Target, a DUF1257 domain-containing protein from Cyanophyceae: MSHFQTLRSKLTDIELLKTCLRELGITVQTNTEVRGAGCQRIQADVVAVLEGGYDIGWSRNPNGSLDLVADLWGVASKHNIAELMSSINQKYMLNKTLTAIQQPGLQHARVQVMMQS

Starting nanobody, numbered sequentially along its chain: QVQLVESGGGLVQAGGSLRLSCAASRRTFRAILLAWFRQAPGKEREFVAKIRRRDGSTTYGDSVKGRFTISRDNAEYLVYLQMDSLKPEDTAVYYCAAILVYPGPLFDEIEDYWGQGTQVTVSS

This is the structural model for those sequences.
């Protein structure tokens, strides 16, 4: 596999992204390298460490958004990229909603219900 | 509906040449990356060549660099793999593949497509 692609995203909350990855059972590393084909490596702020020797990373842009960085062919050769990204998106949206409702007075009731699903 | 169909495989003598073709749908041909992979019996799938839509830049696996050339025909939605100076170790099923990226709600959607493969056999 030859090299890394950088894709834009609308994600802005890097801590929420880390939480989402961990809840999906994905090993998270920070401020480290994304594995690509052969010995190729590229730096990222957050790395989802995947089985099979290829990772997905995210790096913050100057505008505050997060770019996705990965050897897309490497990841696709070992994983269903569409399902993986859909899972991350769904978890991010859910946790973003949970964060918004964690105001005093409501958070225990809402969090308890969401955590059981 | 089939998105990628390979053709052009067959039996060829070592030192010979062969050109593989991959017919793509219009949508799949717009992929950001079009590539060839191969898989020999009992081995993992190996990257062969890729071509980027944006600037036409090409990348090759180390084992085929200098012998294989990837190219595309935008009018006919075809991707080619010209294989020269063939060796018995090039014997494999060759797959055409594509990665599409398009806008999604939080990040770009990524889809990958694979053809059924075409057999190339290089005799010594």

None of these binders has been made or tested, so every structure and binding effect described here is a prediction.

## Variant 1: F107K

What happens when F107, in the binder's CDR3, becomes lysine?

Result: F107K is predicted to be strongly deleterious. The phenylalanine rests against target S9, L11, M85 and N89, whereas the lysine variant cannot be placed reliably on the target. A likely reason is the cost of burying a charge beside the nonpolar L11 and M85. The starting design remains the current lead.

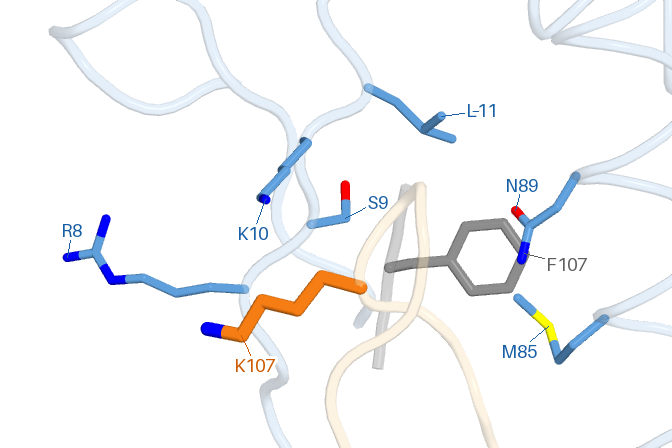
F107K near target S9, L11, M85 and N89, with the old side chain in gray, the new one in orange and target residues in blue. Only one of the repeated predictions is pictured each time, with dashes for its possible hydrogen bonds; the text follows the consensus of the predictions, so the two can differ.

## Variant 2: D108E

Does it matter if the neighboring CDR3 residue, D108, is lengthened to glutamate?

Result: The predicted effect is neutral. Either acid only grazes target L7 and R8, which may be why the extra length matters little. Binder L106 loses contact with target L11, and binder F107 with target M85, at no evident cost. The change is not kept.

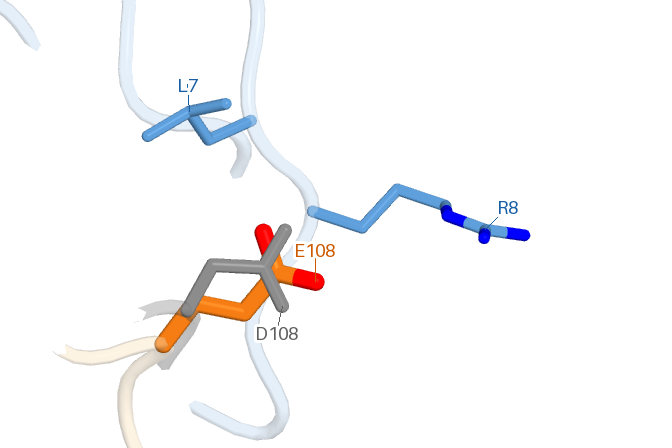
D108E beside target L7 and R8.

## Variant 3: F107L

How does the binder fare with leucine in place of F107?

Result: F107L is predicted to be beneficial. Leucine keeps contact with target L11 and N89, trades S9 and M85 for W58 and I88, and forms a hydrogen bond from its backbone to N89. Binder L106 also gains contact with target K10, and binder I110 with target M85. A branched hydrophobic side chain seems to fit this patch better than a flat ring. This variant becomes the current lead.

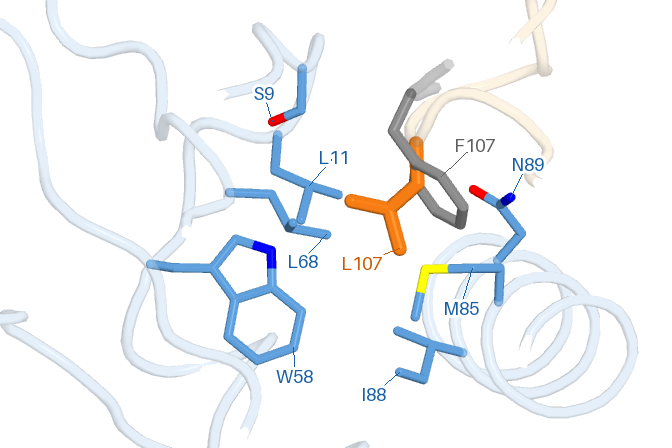
F107L among target L11, W58, M85, I88 and N89.

## Variant 4: D112E

What does glutamate do in place of D112, further along the binder's CDR3?

Result: The change is predicted to be strongly deleterious. Aspartate sits against A76 on a target helix, and with glutamate no dependable bound arrangement emerges. The charge is the same, so the added length may be the trouble, though there are no new contacts to confirm this. D112 stays.

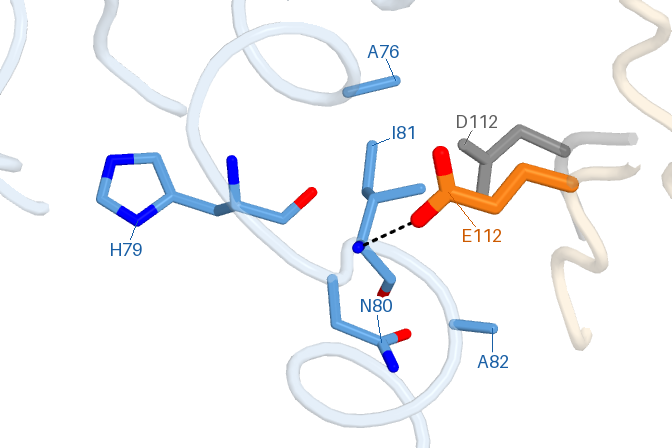
D112E near target A76, H79 and I81.

## Variant 5: D112N

And if binder D112 keeps its size but loses its charge, as asparagine?

Result: A deleterious effect is predicted. Asparagine still meets target A76, and binder K50 even gains a hydrogen bond to the backbone of target S2, so the contacts do not explain the decline. Together with D112E, this suggests that both length and charge matter here. The current lead is unchanged.

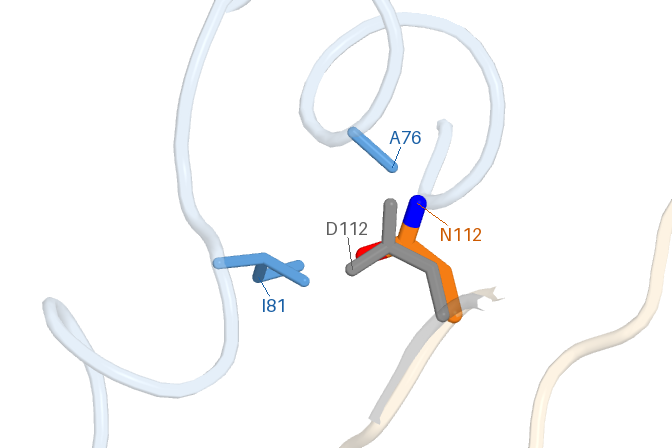
D112N beside target A76 and I81.

## Variant 6: L106Y

What follows when L106 in the binder's CDR3 becomes tyrosine?

Result: L106Y is predicted to be strongly beneficial. The residue keeps its backbone hydrogen bonds to target N89 and the backbone of target K10. Its side chain still lies against target L11, Y92 and M93, and now reaches K96 in place of K10. The larger ring probably covers this helical face more fully.

Elsewhere, binder K50 bonds to the backbone of target S2 and the backbone of binder G104 to target K10, while binder L107 loses its packing against target N89. The current lead now carries F107L and L106Y.

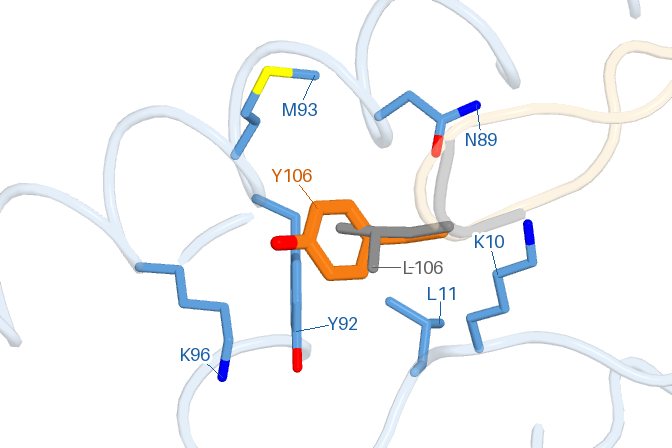
L106Y with target K10, L11, Y92, M93 and K96.

## Variant 7: Y106N

How does a small polar asparagine compare with the binder's Y106?

Result: Y106N is predicted to be deleterious. Backbone pairing with target K10 and contact with Y92 survive, but the contacts with L11, M93 and K96 and the bond to N89 disappear. Backbone pairing apparently cannot make up for the lost side-chain coverage. Tyrosine is retained.

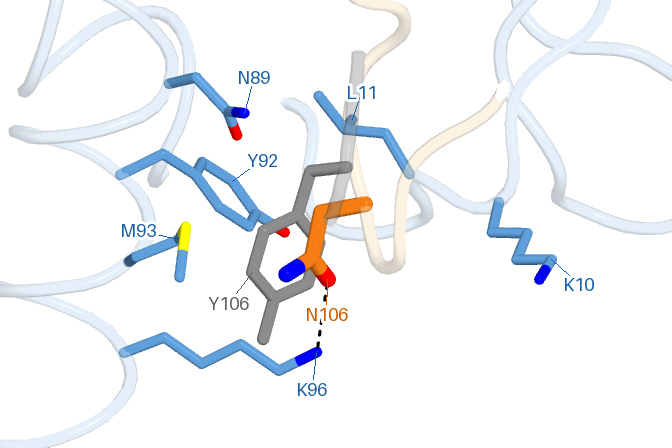
Y106N alongside target K10, L11, Y92, M93 and K96.

## Variant 8: Y106H

What about exchanging binder Y106 for another aromatic residue, histidine?

Result: Histidine is predicted to be deleterious. It preserves the backbone pairing with target K10 and touches L11, Y92 and M93, but loses K96 and the bond to N89. A smaller, more polar ring seems a poorer match for this largely nonpolar surface, and the change is dropped.

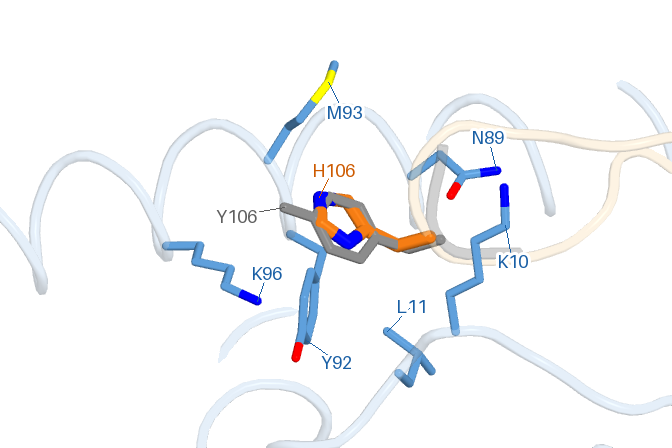
Y106H near target L11, N89, Y92, M93 and K96.

## Variant 9: Y106D

With target K96 close by, what does aspartate do in place of binder Y106?

Result: The predicted effect is strongly deleterious. Aspartate forms a salt bridge with target K96 but gives up L11, M93 and the bond to N89, and binder L107 separates from target W58. The ion pair probably cannot repay the lost packing and the cost of stripping water from a carboxylate. The current lead keeps Y106.

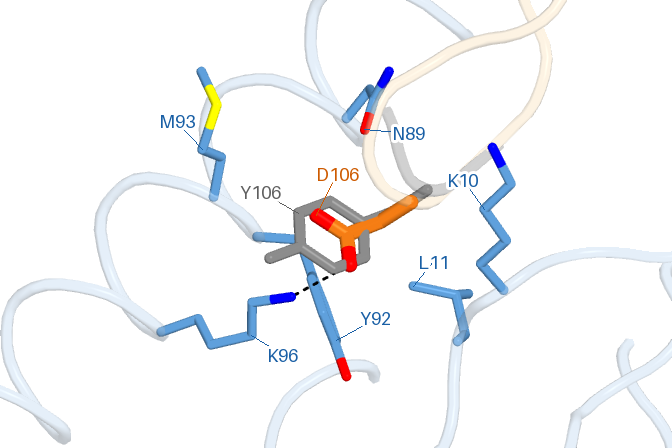
Y106D with target L11, Y92, M93 and K96.

## Variant 10: D108L

What comes of making binder D108 hydrophobic, as leucine?

Result: D108L is predicted to be neutral. Where aspartate only brushes target R8 and M85, leucine settles against L7 and S9, and binder L107 adds contacts with target M85, N89 and Y92. However, binder G104 and Y106 lose their hydrogen bonds to target K10, as does binder K50 to target S2. The gains and losses may cancel, and D108 stays.

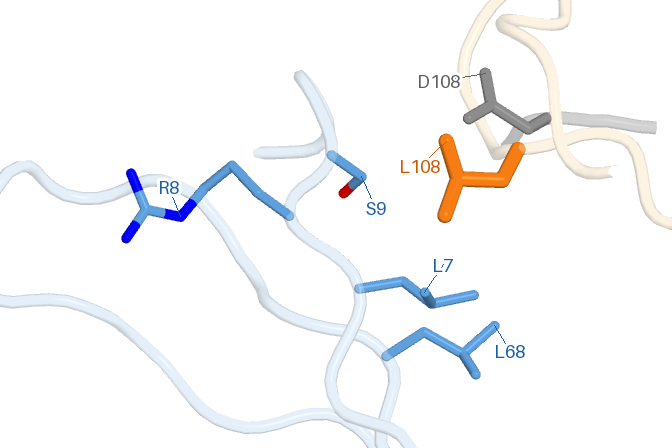
D108L beside target L7, R8 and S9.

## Variant 11: L107A

How does the binder respond when L107 is shortened to alanine?

Result: This change is predicted to be strongly deleterious. Alanine touches target N89 but no longer reaches L11, W58 or I88. The backbone bond to N89 goes too, as does the bond from binder G104 to target K10. A methyl group probably leaves the hydrophobic patch underfilled, and L107 is kept.

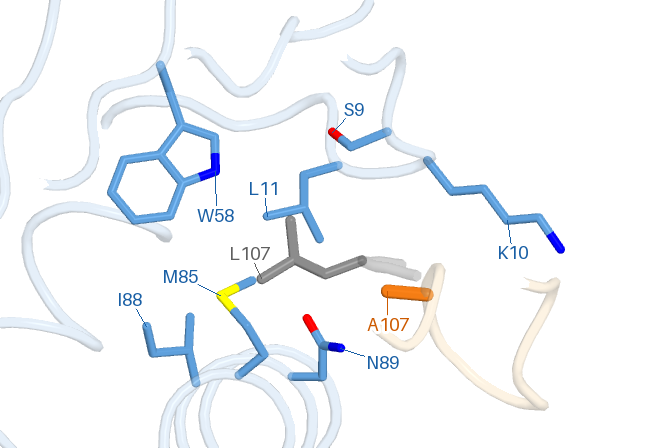
L107A among target L11, W58, I88 and N89.

## Variant 12: A35I

What happens when A35, in the binder's CDR1, grows into isoleucine?

Result: A beneficial effect is predicted. Both residues contact target W73, but the packing around it is rearranged: binder F47 joins in while L33, A97 and I99 withdraw. Binder R45 also gains a hydrogen bond to the backbone of target S77, and binder K50 meets target H3. The larger side chain may seat the tryptophan more snugly against the nanobody. A35I joins F107L and L106Y in the current lead.

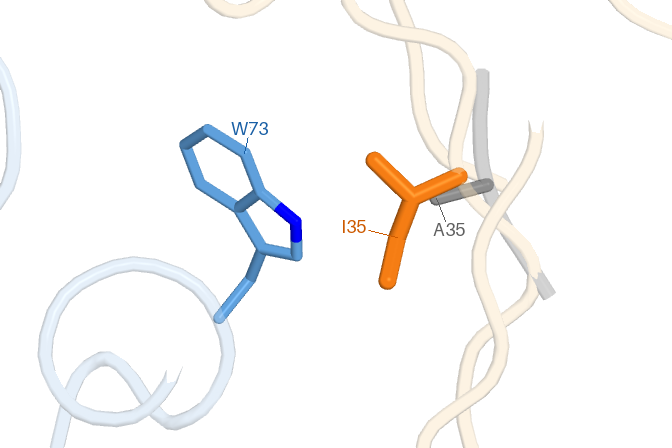
A35I next to target W73.

## Variant 13: R52Y

What is the effect of tyrosine in place of R52, in the binder's CDR2?

Result: R52Y is predicted to be strongly deleterious. Arginine hydrogen-bonds to the backbone of target S2 and F4, while tyrosine finds no lasting contact. Binder T59 also loses its hold on target S2 and H3, which suggests that the rigid ring disturbs how the target's N-terminal segment lies against CDR2. The change is set aside.

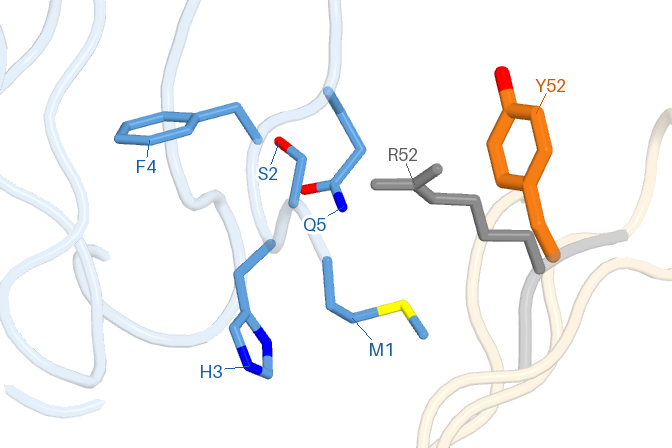
R52Y near target S2, H3 and F4.

## Variant 14: I110W

How does a large tryptophan do in place of I110, in the binder's CDR3?

Result: Tryptophan is predicted to be strongly deleterious. It keeps isoleucine's contacts with target I81 and M85 and adds L7, I56, L68, L72 and V75. Meanwhile, binder E44 loses its salt bridge with target K78, and binder T59 lets go of target S2. One reading is that the bulky ring wedges in at the expense of the overall fit. I110 stays.

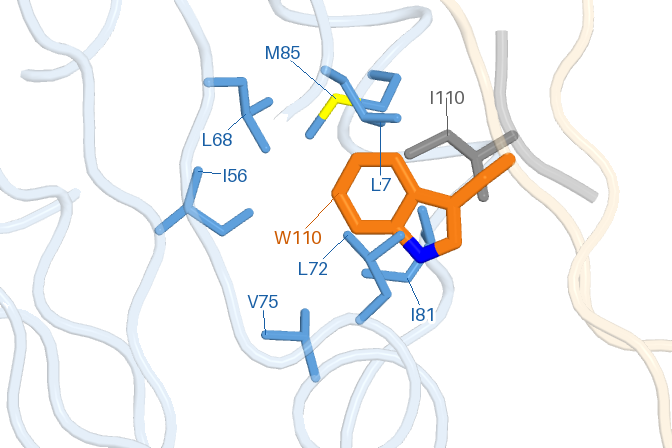
I110W among target L7, L68, L72, I81 and M85.

## Variant 15: R52G

What if binder R52 becomes glycine, with no side chain at all?

Result: R52G is predicted to be neutral. The bonds to target S2 and F4 vanish, but binder T59 keeps its contacts and binder A97 regains target W73. Arginine's bonds thus appear dispensable, and the harm from R52Y more likely comes from adding the ring. The current lead retains R52.

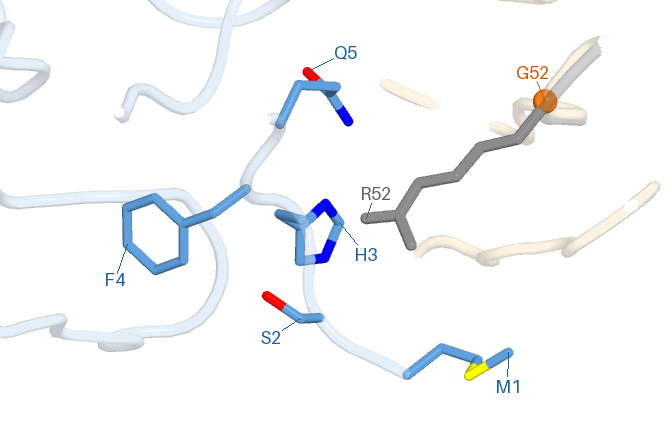
R52G beside target S2, H3 and F4.

## Variant 16: I99F

What does phenylalanine do in place of I99, in the binder's CDR3?

Result: A strongly deleterious effect is predicted. The ring keeps contact with target L72 and extends to W73 and A76. Elsewhere, binder R52 loses its bonds to target S2 and F4, and binder Y106 its packing against target K10. Since R52G tolerates losing the same bonds, crowding near target W73 that shifts the binder is a more plausible cause. The change is not kept.

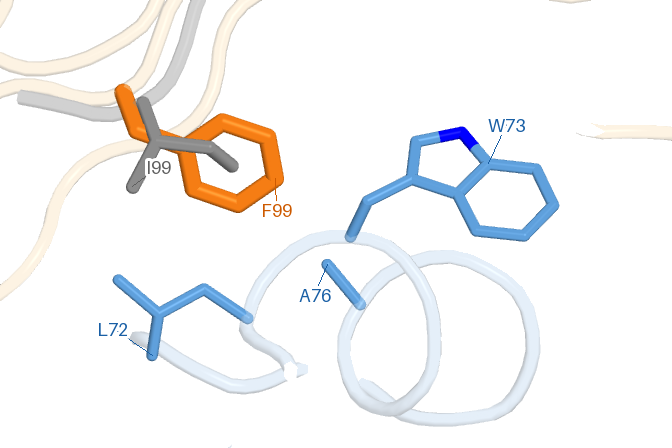
I99F with target L72, W73 and A76.

## What this target wants

The best design carries A35I, L106Y and F107L. Together they are predicted to be strongly beneficial relative to the start, and the interface is modelled with confidence.

Final sequence: QVQLVESGGGLVQAGGSLRLSCAASRRTFRAILLIWFRQAPGKEREFVAKIRRRDGSTTYGDSVKGRFTISRDNAEYLVYLQMDSLKPEDTAVYYCAAILVYPGPYLDEIEDYWGQGTQVTVSS

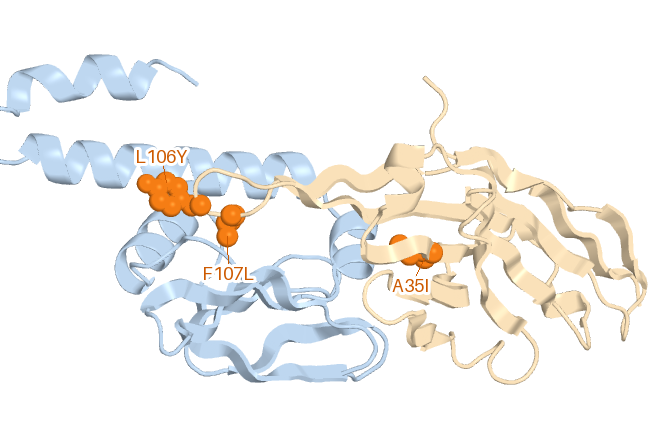
The final complex, with the target in pale blue, the binder in pale orange and the side chains that differ from the start as orange spheres.

The predictions favor a CDR3 anchored by binder positions 106 and 107. At 106 they favor tyrosine, lying across target L11, Y92, M93 and K96 while its backbone pairs with K10, over leucine or smaller polar and acidic residues. At 107 they favor leucine against target L11, W58 and I88. Phenylalanine does less well there, and alanine and lysine are best avoided.

Around target W73, isoleucine is preferred to alanine at binder position 35, alongside framework F37 and F47. Beside target A76, binder position 112 does best with a short, charged aspartate. Other binder positions are more forgiving: 108 accepts glutamate or leucine, and 52 accepts glycine, though not tyrosine.

Finally, the predictions favor keeping isoleucine at binder positions 99 and 110. The aromatic residues tried there touch more of the target yet are predicted to be strongly deleterious, so bulk should not be added for the sake of extra contacts alone.